Researcher: The binder covers a largely hydrophobic stretch of strand on a Xanthomonas oryzae family 2 glycosyltransferase, along with the neighbouring helix and loops. It is a 72-residue minibinder.

The target sequence is: MDRPRILHCITVYNGRAFVPPAIESALRLDQQEAQIDVLVLDDASPEPGWSEELSAFCKERGVMYYCTPRNLGIPRNVSLGMLTAVKRGYDYVVISNSDVLYPET

The starting binder is: SFLDQIAKAKLFPNSAVFAFRIVDGELYATMATRRGKSYDLGLQPPQPDPDDPDVYFFRDPDGNKYSLYRIR

The two are predicted to dock like this:
């Protein structure tokens, strides 16, 4: 496999303080040997205005965003990301919580 | 490699990162990072939960079980 296509999913439930850094950290991953698309899966965050703010944040950065119509819980939110990766023909899917950071190179 | 970068994740105690390879529409667990440890899972096929037909799981070498909803 020459350059795999990776879907990096970040599961979100509220988390205004740590979600933006986690998204930006994922975007800084080295893509020389892999194509990495980022998908944010917002599990119907209840914090007022946060889902709208997060959606705009993602759009500005070329990050895919989907908000579930109701809270599904982490296992089902994860399954949605995995299904998306299979349906869209990715070679790998990575699932992370919203407070995950990768070291800078 | 890409997976080497994912293995270096910094996590809160209850957070995790999982990686799956997709082959012919099937998911194989290949890596998990949790509690400061990273596990090479090879290409672990999904293991059906004997008590719930909508659940499958995988295990790391330390015996931790990770359950996921079945994809259809």
């Amino acid at each position: 496999m020459d350059r795999p296509r990776i879907l990096h999913c970040i599961t979100v439930y509220n988390g205004r303080a740590f979600v933006p850094p986690a998204i930006e950290s994922a975007l800084r991953l080295d893509q020389q040997e892999a194509q990495i698309d980022v998908l944010v899966l917002d599990d119907a965050s209840p914090e007022p205005g946060w889902s709208e703010e997060l959606s705009a944040f993602c759009k500005e950065r070329g990050v895919m965003y989907y908000c579930t119509p109701r809270n599904l819980g982490i296992p089902r939110n994860v399954s949605l990301g995995m299904l998306t990766a299979v349906k869209r023909g990715y070679d790998y899917v990575v699932i992370s919580n919203s407070d995950v950071l990768y070291p800078e190179t | 490699s890409f997976l080497d970068q994912i293995a270096k994740a910094k996590l809160f105690p209850n957070s995790a990162v999982f990686a799956f390879r997709i082959v012919d529409g099937e998911l194989y667990a290949t890596m998990a990072t949790r509690r400061g440890k990273s596990y090479d899972l090879g290409l672990q096929p999904p293991q059906p939960d004997p008590d719930d037909p909508d659940v499958y799981f995988f295990r790391d070498p330390d015996g931790n079980k990770y359950s996921l909803y079945r994809i259809r």

Modeller: Every structure and binding change here comes from computation, not observation. Replacements are always in the binder, and the residues they touch are the target's.

Researcher: Take methionine in place of Phe18, valine in place of Leu68 and leucine in place of Tyr69. Phe18 makes a backbone hydrogen bond with target Ile95, Leu68 touches Met82, and Tyr69 meets Pro75 and Arg76 while its backbone bonds to Ser79. True or false: predicted binding weakens.

Modeller: False; it is predicted to tighten, and this becomes the working design. All those contacts persist, while binder Ile71 loses Leu83. The contacts neither explain the gain nor single out a replacement.

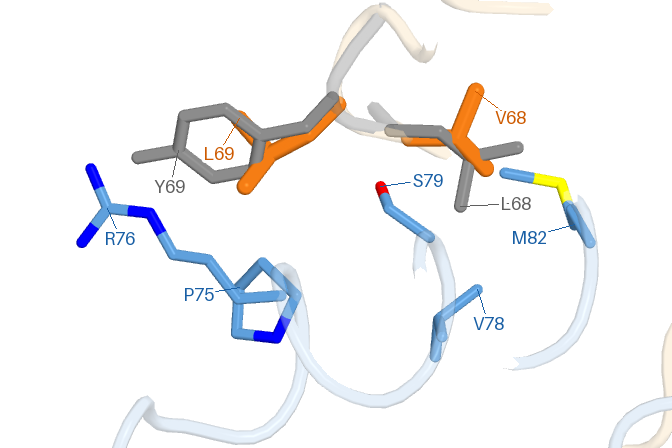
Leu69 and Val68 near target Pro75, Arg76 and Met82, with old side chains gray, new ones orange and target residues blue. Each close-up shows one of several predicted models, with close polar atoms joined by dashes; only those that persist from model to model count as bonds in the text.

Researcher: Are methionine in place of Ala9, which touches target Tyr102, and isoleucine in place of Ala16, whose backbone bonds to Asn97, deleterious?

Modeller: No, they are predicted to be neutral, so the working design stands. Met9 adds Val100, but Ile16 loses the hydrogen bond and only grazes the target. Gain and loss may cancel.

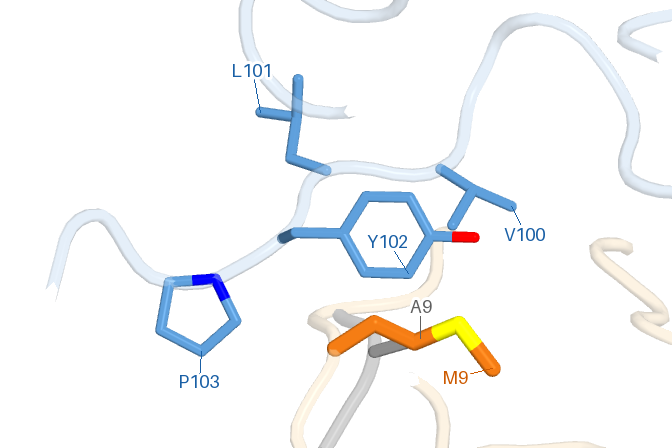
Methionine in place of Ala9, near target Val100 and Tyr102.

Researcher: What are glutamate in place of Gln5, methionine in place of Ile6 and tyrosine in place of Thr30 likely to do? Gln5 meets target Leu29 and Asp30, Ile6 touches Leu29, Val94 and Tyr102, and Thr30 touches Tyr92.

Modeller: Likely diminish binding greatly. Glu5 keeps a hydrogen bond to Asp30's backbone but brings like charges together, Met6 loses Leu29, and Tyr30 finds no stable partner. Repulsion and lost packing could both contribute.

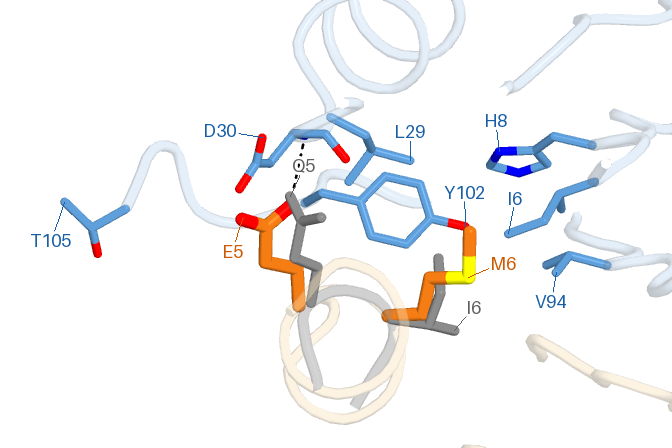
Glutamate and methionine in place of Gln5 and Ile6, near target Leu29, Asp30 and Tyr102.

Researcher: Judge valine in place of Ala9, beside target Tyr102, with glycine in place of Val17, which touches Val100. Does binding drop?

Modeller: Yes, it drops steeply in the prediction. Val9 holds no lasting contact, and Gly17 merely brushes Ile95 and Ser96. Glycine removes a hydrophobic side chain and may loosen the binder's strand, though either replacement could matter.

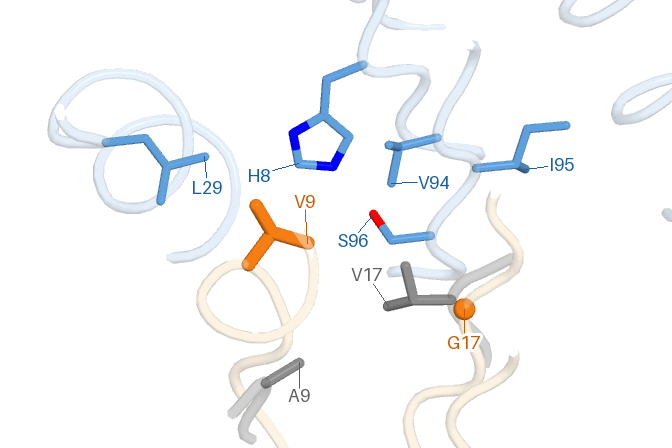
Valine and glycine in place of Ala9 and Val17, with the old binder overlaid on the new pose, near target Val94, Ile95 and Ser96.

Researcher: Consider isoleucine in place of Val17, against target Val100, and asparagine in place of Ile71, against Ser79 and Met82. True or false: this design binds less tightly.

Modeller: False; predicted binding is roughly equal, and the working design stays. Ile17 keeps Val100 and adds Tyr102, while Asn71 hardly reaches the helix. Either both are tolerated or their effects offset.

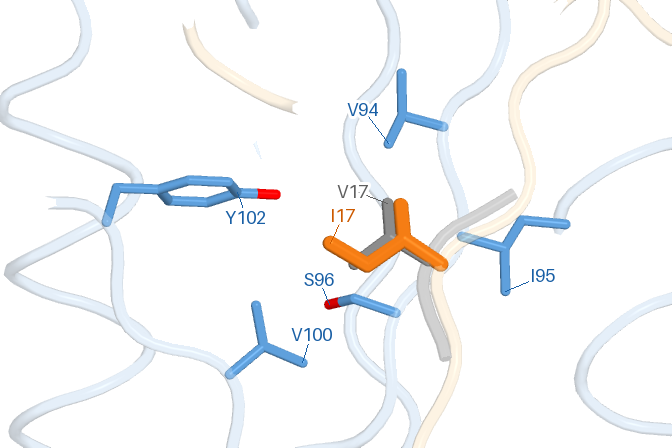
Isoleucine in place of Val17, near target Val100 and Tyr102.

Researcher: Are glutamate in place of Ile6, valine in place of Lys8 and leucine in place of Ile71 deleterious? Ile6 meets target Leu29, Val94 and Tyr102, Lys8 meets Pro103, and Ile71 meets Ser79 and Met82.

Modeller: Yes, severely so in the model. The binder shifts, Glu6 has no steady partner, and Val8 leaves Pro103, although Leu71 touches Met82 and Leu83. A charge facing a hydrophobic patch is a plausible cause, but it isn't isolated.

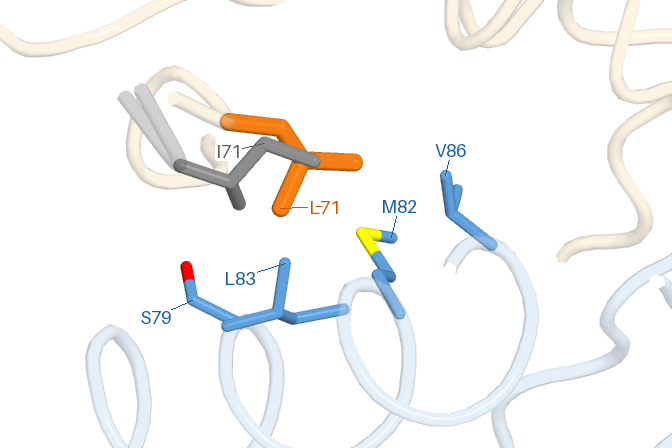
Leucine in place of Ile71, near target Met82 and Leu83.

Researcher: What are glycine in place of Lys10 and methionine in place of Leu69 likely to do? Lys10 pairs its backbone with target Leu101, while Leu69 contacts Pro75, Arg76 and Ser79.

Modeller: Likely diminish binding. Met69 preserves its contacts, but Gly10 loses the backbone bond. Glycine's flexibility may leave that loop poorly positioned.

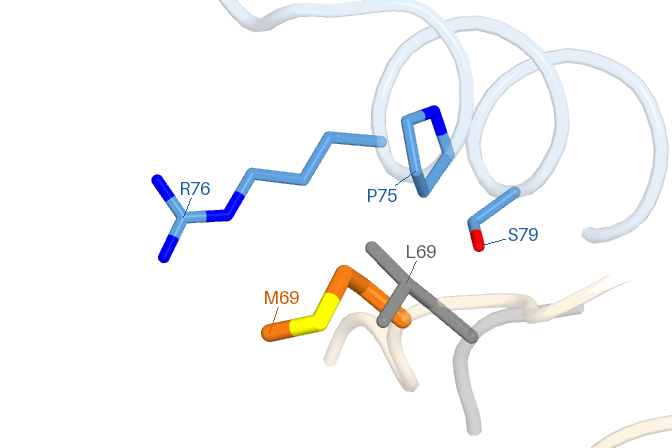
Methionine in place of Leu69, near target Pro75, Arg76 and Ser79.

Researcher: Judge arginine in place of Lys8, which rests against target Pro103. Does binding drop?

Modeller: No, it is predicted to hold steady, and the working design is unchanged. Arg8 also rests against Pro103, so one long, positive side chain seems as suitable as the other.

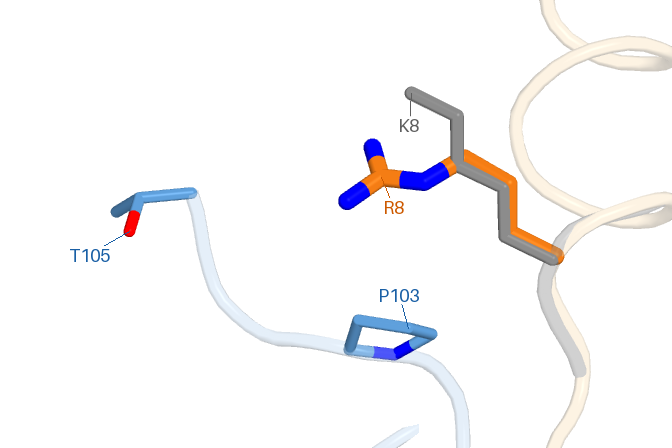
Arginine in place of Lys8, near target Pro103 and Thr105.

Researcher: Take glutamate in place of Lys10, backbone-bonded to target Leu101, and arginine in place of Phe20, which touches Met82 and Val93. True or false: binding weakens.

Modeller: True, predicted binding is far weaker. Glu10 keeps its backbone bond. Arg20 still touches Met82 and bonds to Val93's backbone, but no longer packs against Val93. A charge probably suits this greasy site poorly, though reversing the charge at position 10 may also count.

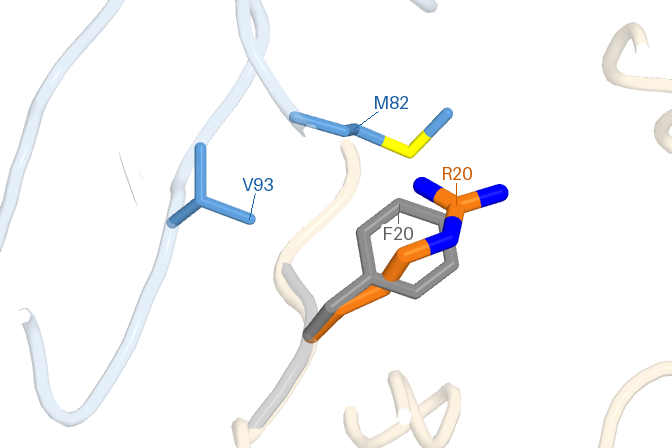
Arginine in place of Phe20, near target Met82 and Val93.

Researcher: Are alanine in place of Val17, against target Val100, and phenylalanine in place of Ile71, against Ser79 and Met82, deleterious?

Modeller: Yes, deleterious by prediction. Phe71 spreads over Met82, Leu83 and Val86, but Ala17 touches Ser96 instead of Val100. Together with the glycine and isoleucine designs, this suggests position 17 needs enough bulk to reach Val100.

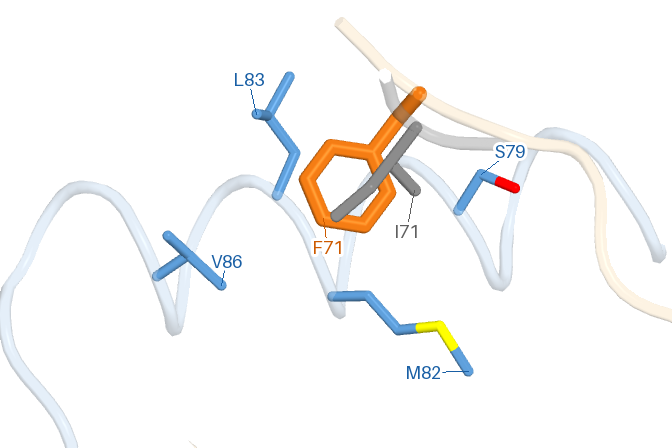
Phenylalanine in place of Ile71, near target Met82, Leu83 and Val86.

Researcher: What's tyrosine in place of Phe12, which lies against target Asp99, likely to do?

Modeller: Likely nothing, so the working design remains. Tyr12 keeps Asp99 and adds the target's Phe18, while binder Ile22 loses Tyr90 and Val93. The added hydroxyl appears to bring no net benefit.

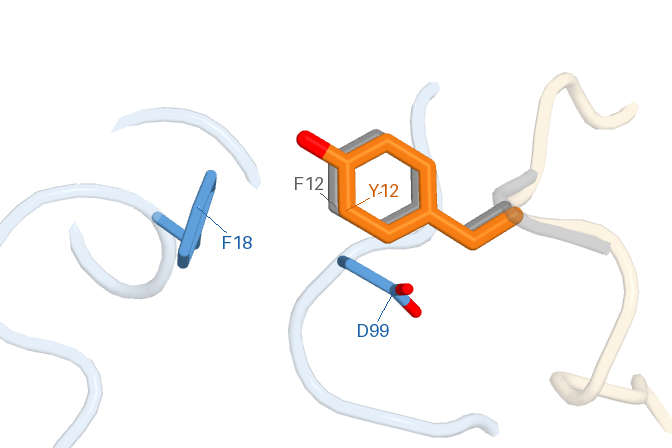
Tyrosine in place of Phe12, near target Phe18 and Asp99.

Researcher: Judge tyrosine in place of Lys10, with its backbone bond to target Leu101. Does binding drop?

Modeller: Yes, predicted binding falls sharply. The model cannot place the binder reliably, so there are no contacts to interpret. This lone replacement suggests the side chain matters, even though lysine's hydrogen bond uses its backbone.

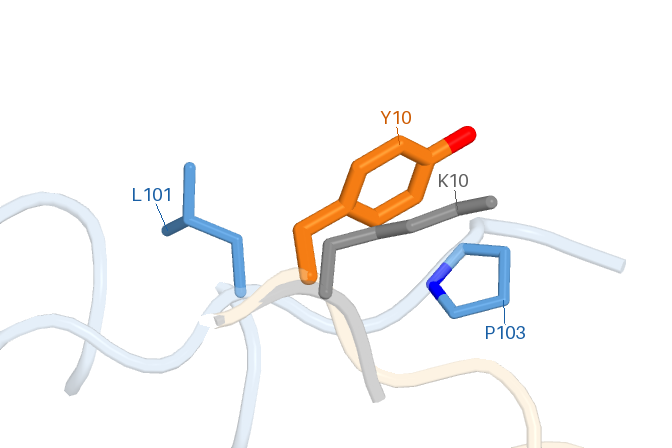
Tyrosine in place of Lys10, with target Leu101 and Pro103.

Researcher: Consider leucine in place of Ile22, which nestles among target Ala85, Val86 and Tyr90 through Val93. True or false: this design binds less tightly.

Modeller: True, it is predicted to bind less tightly. Leu22 retains a backbone bond with Asp91 but packs only against Val86. The two side chains are isomers, so shape probably decides it, with isoleucine's branch near the backbone fitting better.

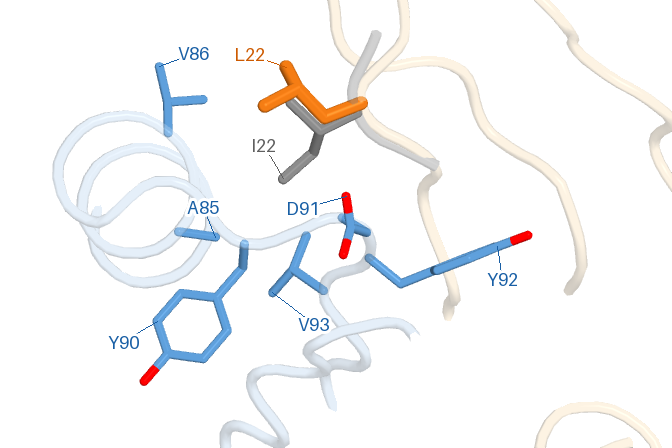
Leucine in place of Ile22, near target Ala85, Val86, Tyr90 and Asp91.

Researcher: Are leucine in place of Ala9, leucine in place of Phe12 and glycine in place of Val68 deleterious? The old residues touch target Tyr102, Asp99 and Met82, respectively.

Modeller: Yes, strongly so in the prediction. Neither leucine keeps a stable contact, Gly68 only skims Ser79, and binder Ala16 loses its bond to Asn97. The loop seems to disengage, but no one replacement can be blamed.

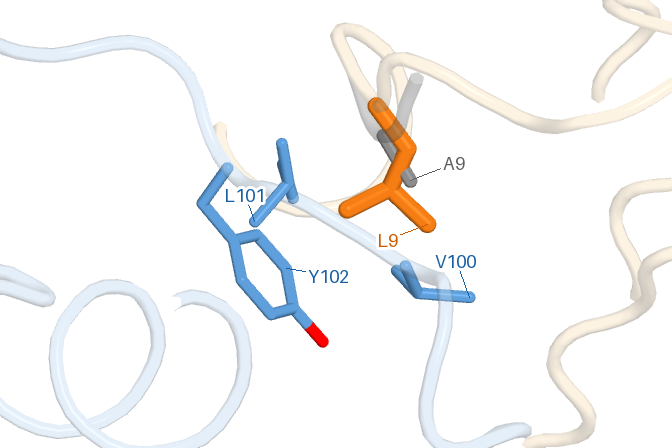
Leucine in place of Ala9, near target Val100, Leu101 and Tyr102.

Researcher: What's valine in place of Ala19, which only grazes target Val93 and Val94, likely to do?

Modeller: Likely enhance binding, and this becomes the working design. Val19 now sits against Val94, and neighbouring binder Phe20 gains Ile95, though some contacts elsewhere fade. Valine favors strands and probably fills space that alanine leaves empty.

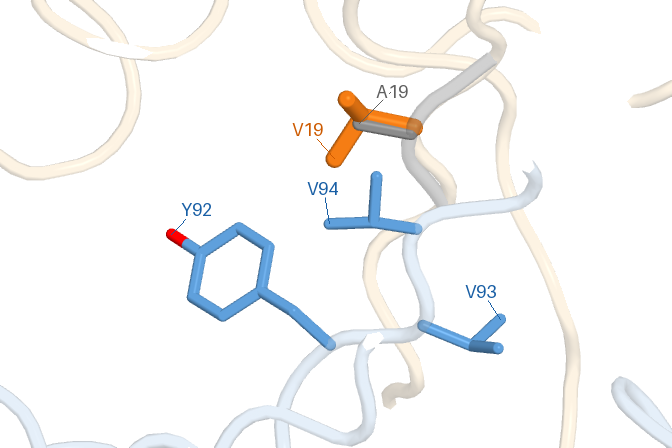
Valine in place of Ala19, near target Val93 and Val94.

Researcher: Judge proline in place of Phe12, against target Asp99, with valine in place of Ala16, whose backbone bonds to Asn97. Does binding drop?

Modeller: No, it is predicted to climb, and both replacements join the working design. Pro12 still meets Asp99, and Val16 adds a backbone-to-backbone bond with Asn97. Proline may stiffen the loop while valine favors an extended backbone, but their contributions can't be separated.

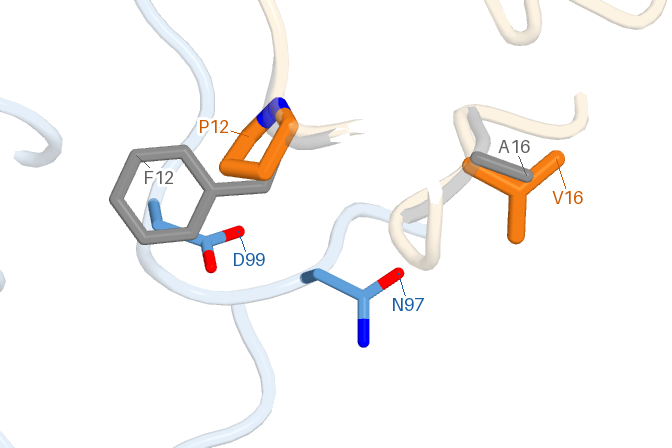
Valine and proline in place of Ala16 and Phe12, near target Asn97 and Asp99.

Researcher: Take valine in place of Ala9, against target Tyr102, and serine in place of Pro12, against Asp99. True or false: binding weakens.

Modeller: True, it weakens in the model. Val9 adds Val100 and Ser12 hydrogen-bonds to Asp99, yet binder Val16 loses its backbone pairing with Asn97 and Phe20 loses Ile95. The new contacts may come at the expense of the loop's shape.

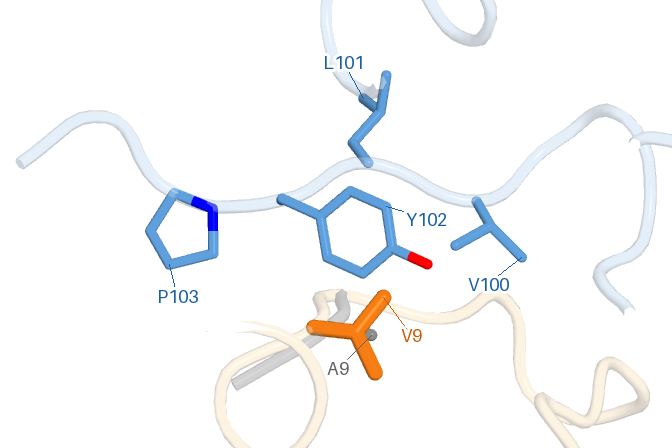
Valine in place of Ala9, near target Val100 and Tyr102.

Researcher: Which design is best overall?

Modeller: The working design carrying Pro12, Val16, Met18, Val19, Val68 and Leu69. It is predicted to bind far better than the start, with a confidently modelled interface.

Its sequence is: SFLDQIAKAKLPPNSVVMVFRIVDGELYATMATRRGKSYDLGLQPPQPDPDDPDVYFFRDPDGNKYSVLRIR

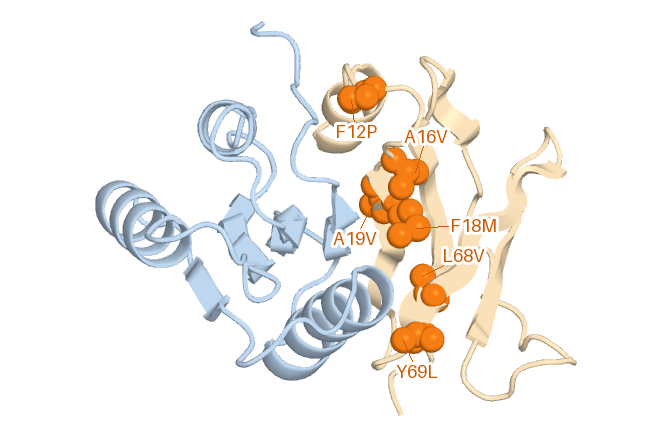
The final complex, with the target pale blue, the binder pale orange and side chains that differ from the start as orange spheres.

Researcher: What does this target want from a binder?

Modeller: The predictions favor a strand that pairs with the target's backbone, joining binder positions 16, 18, 20 and 22 to Asn97, Ile95, Val93 and Asp91. Its side chains are best hydrophobic and well fitted: valine or isoleucine at 17, valine at 19, phenylalanine at 20 and isoleucine at 22.

In the preceding loop, they favor alanine at 9, lysine at 10, and proline at 12 together with valine at 16. Binder Ile6 covers target Tyr102, while Val68 and Leu69 meet the target's helix. Position 8 accepts lysine or arginine.

They argue against tyrosine at 10 and leucine at 22. Less certainly, since these come in combinations, they disfavor charges at 6 or 20, an acid beside target Asp30, shrinking position 17, and glycine at the interface. Extra contacts alone do not ensure better predicted binding.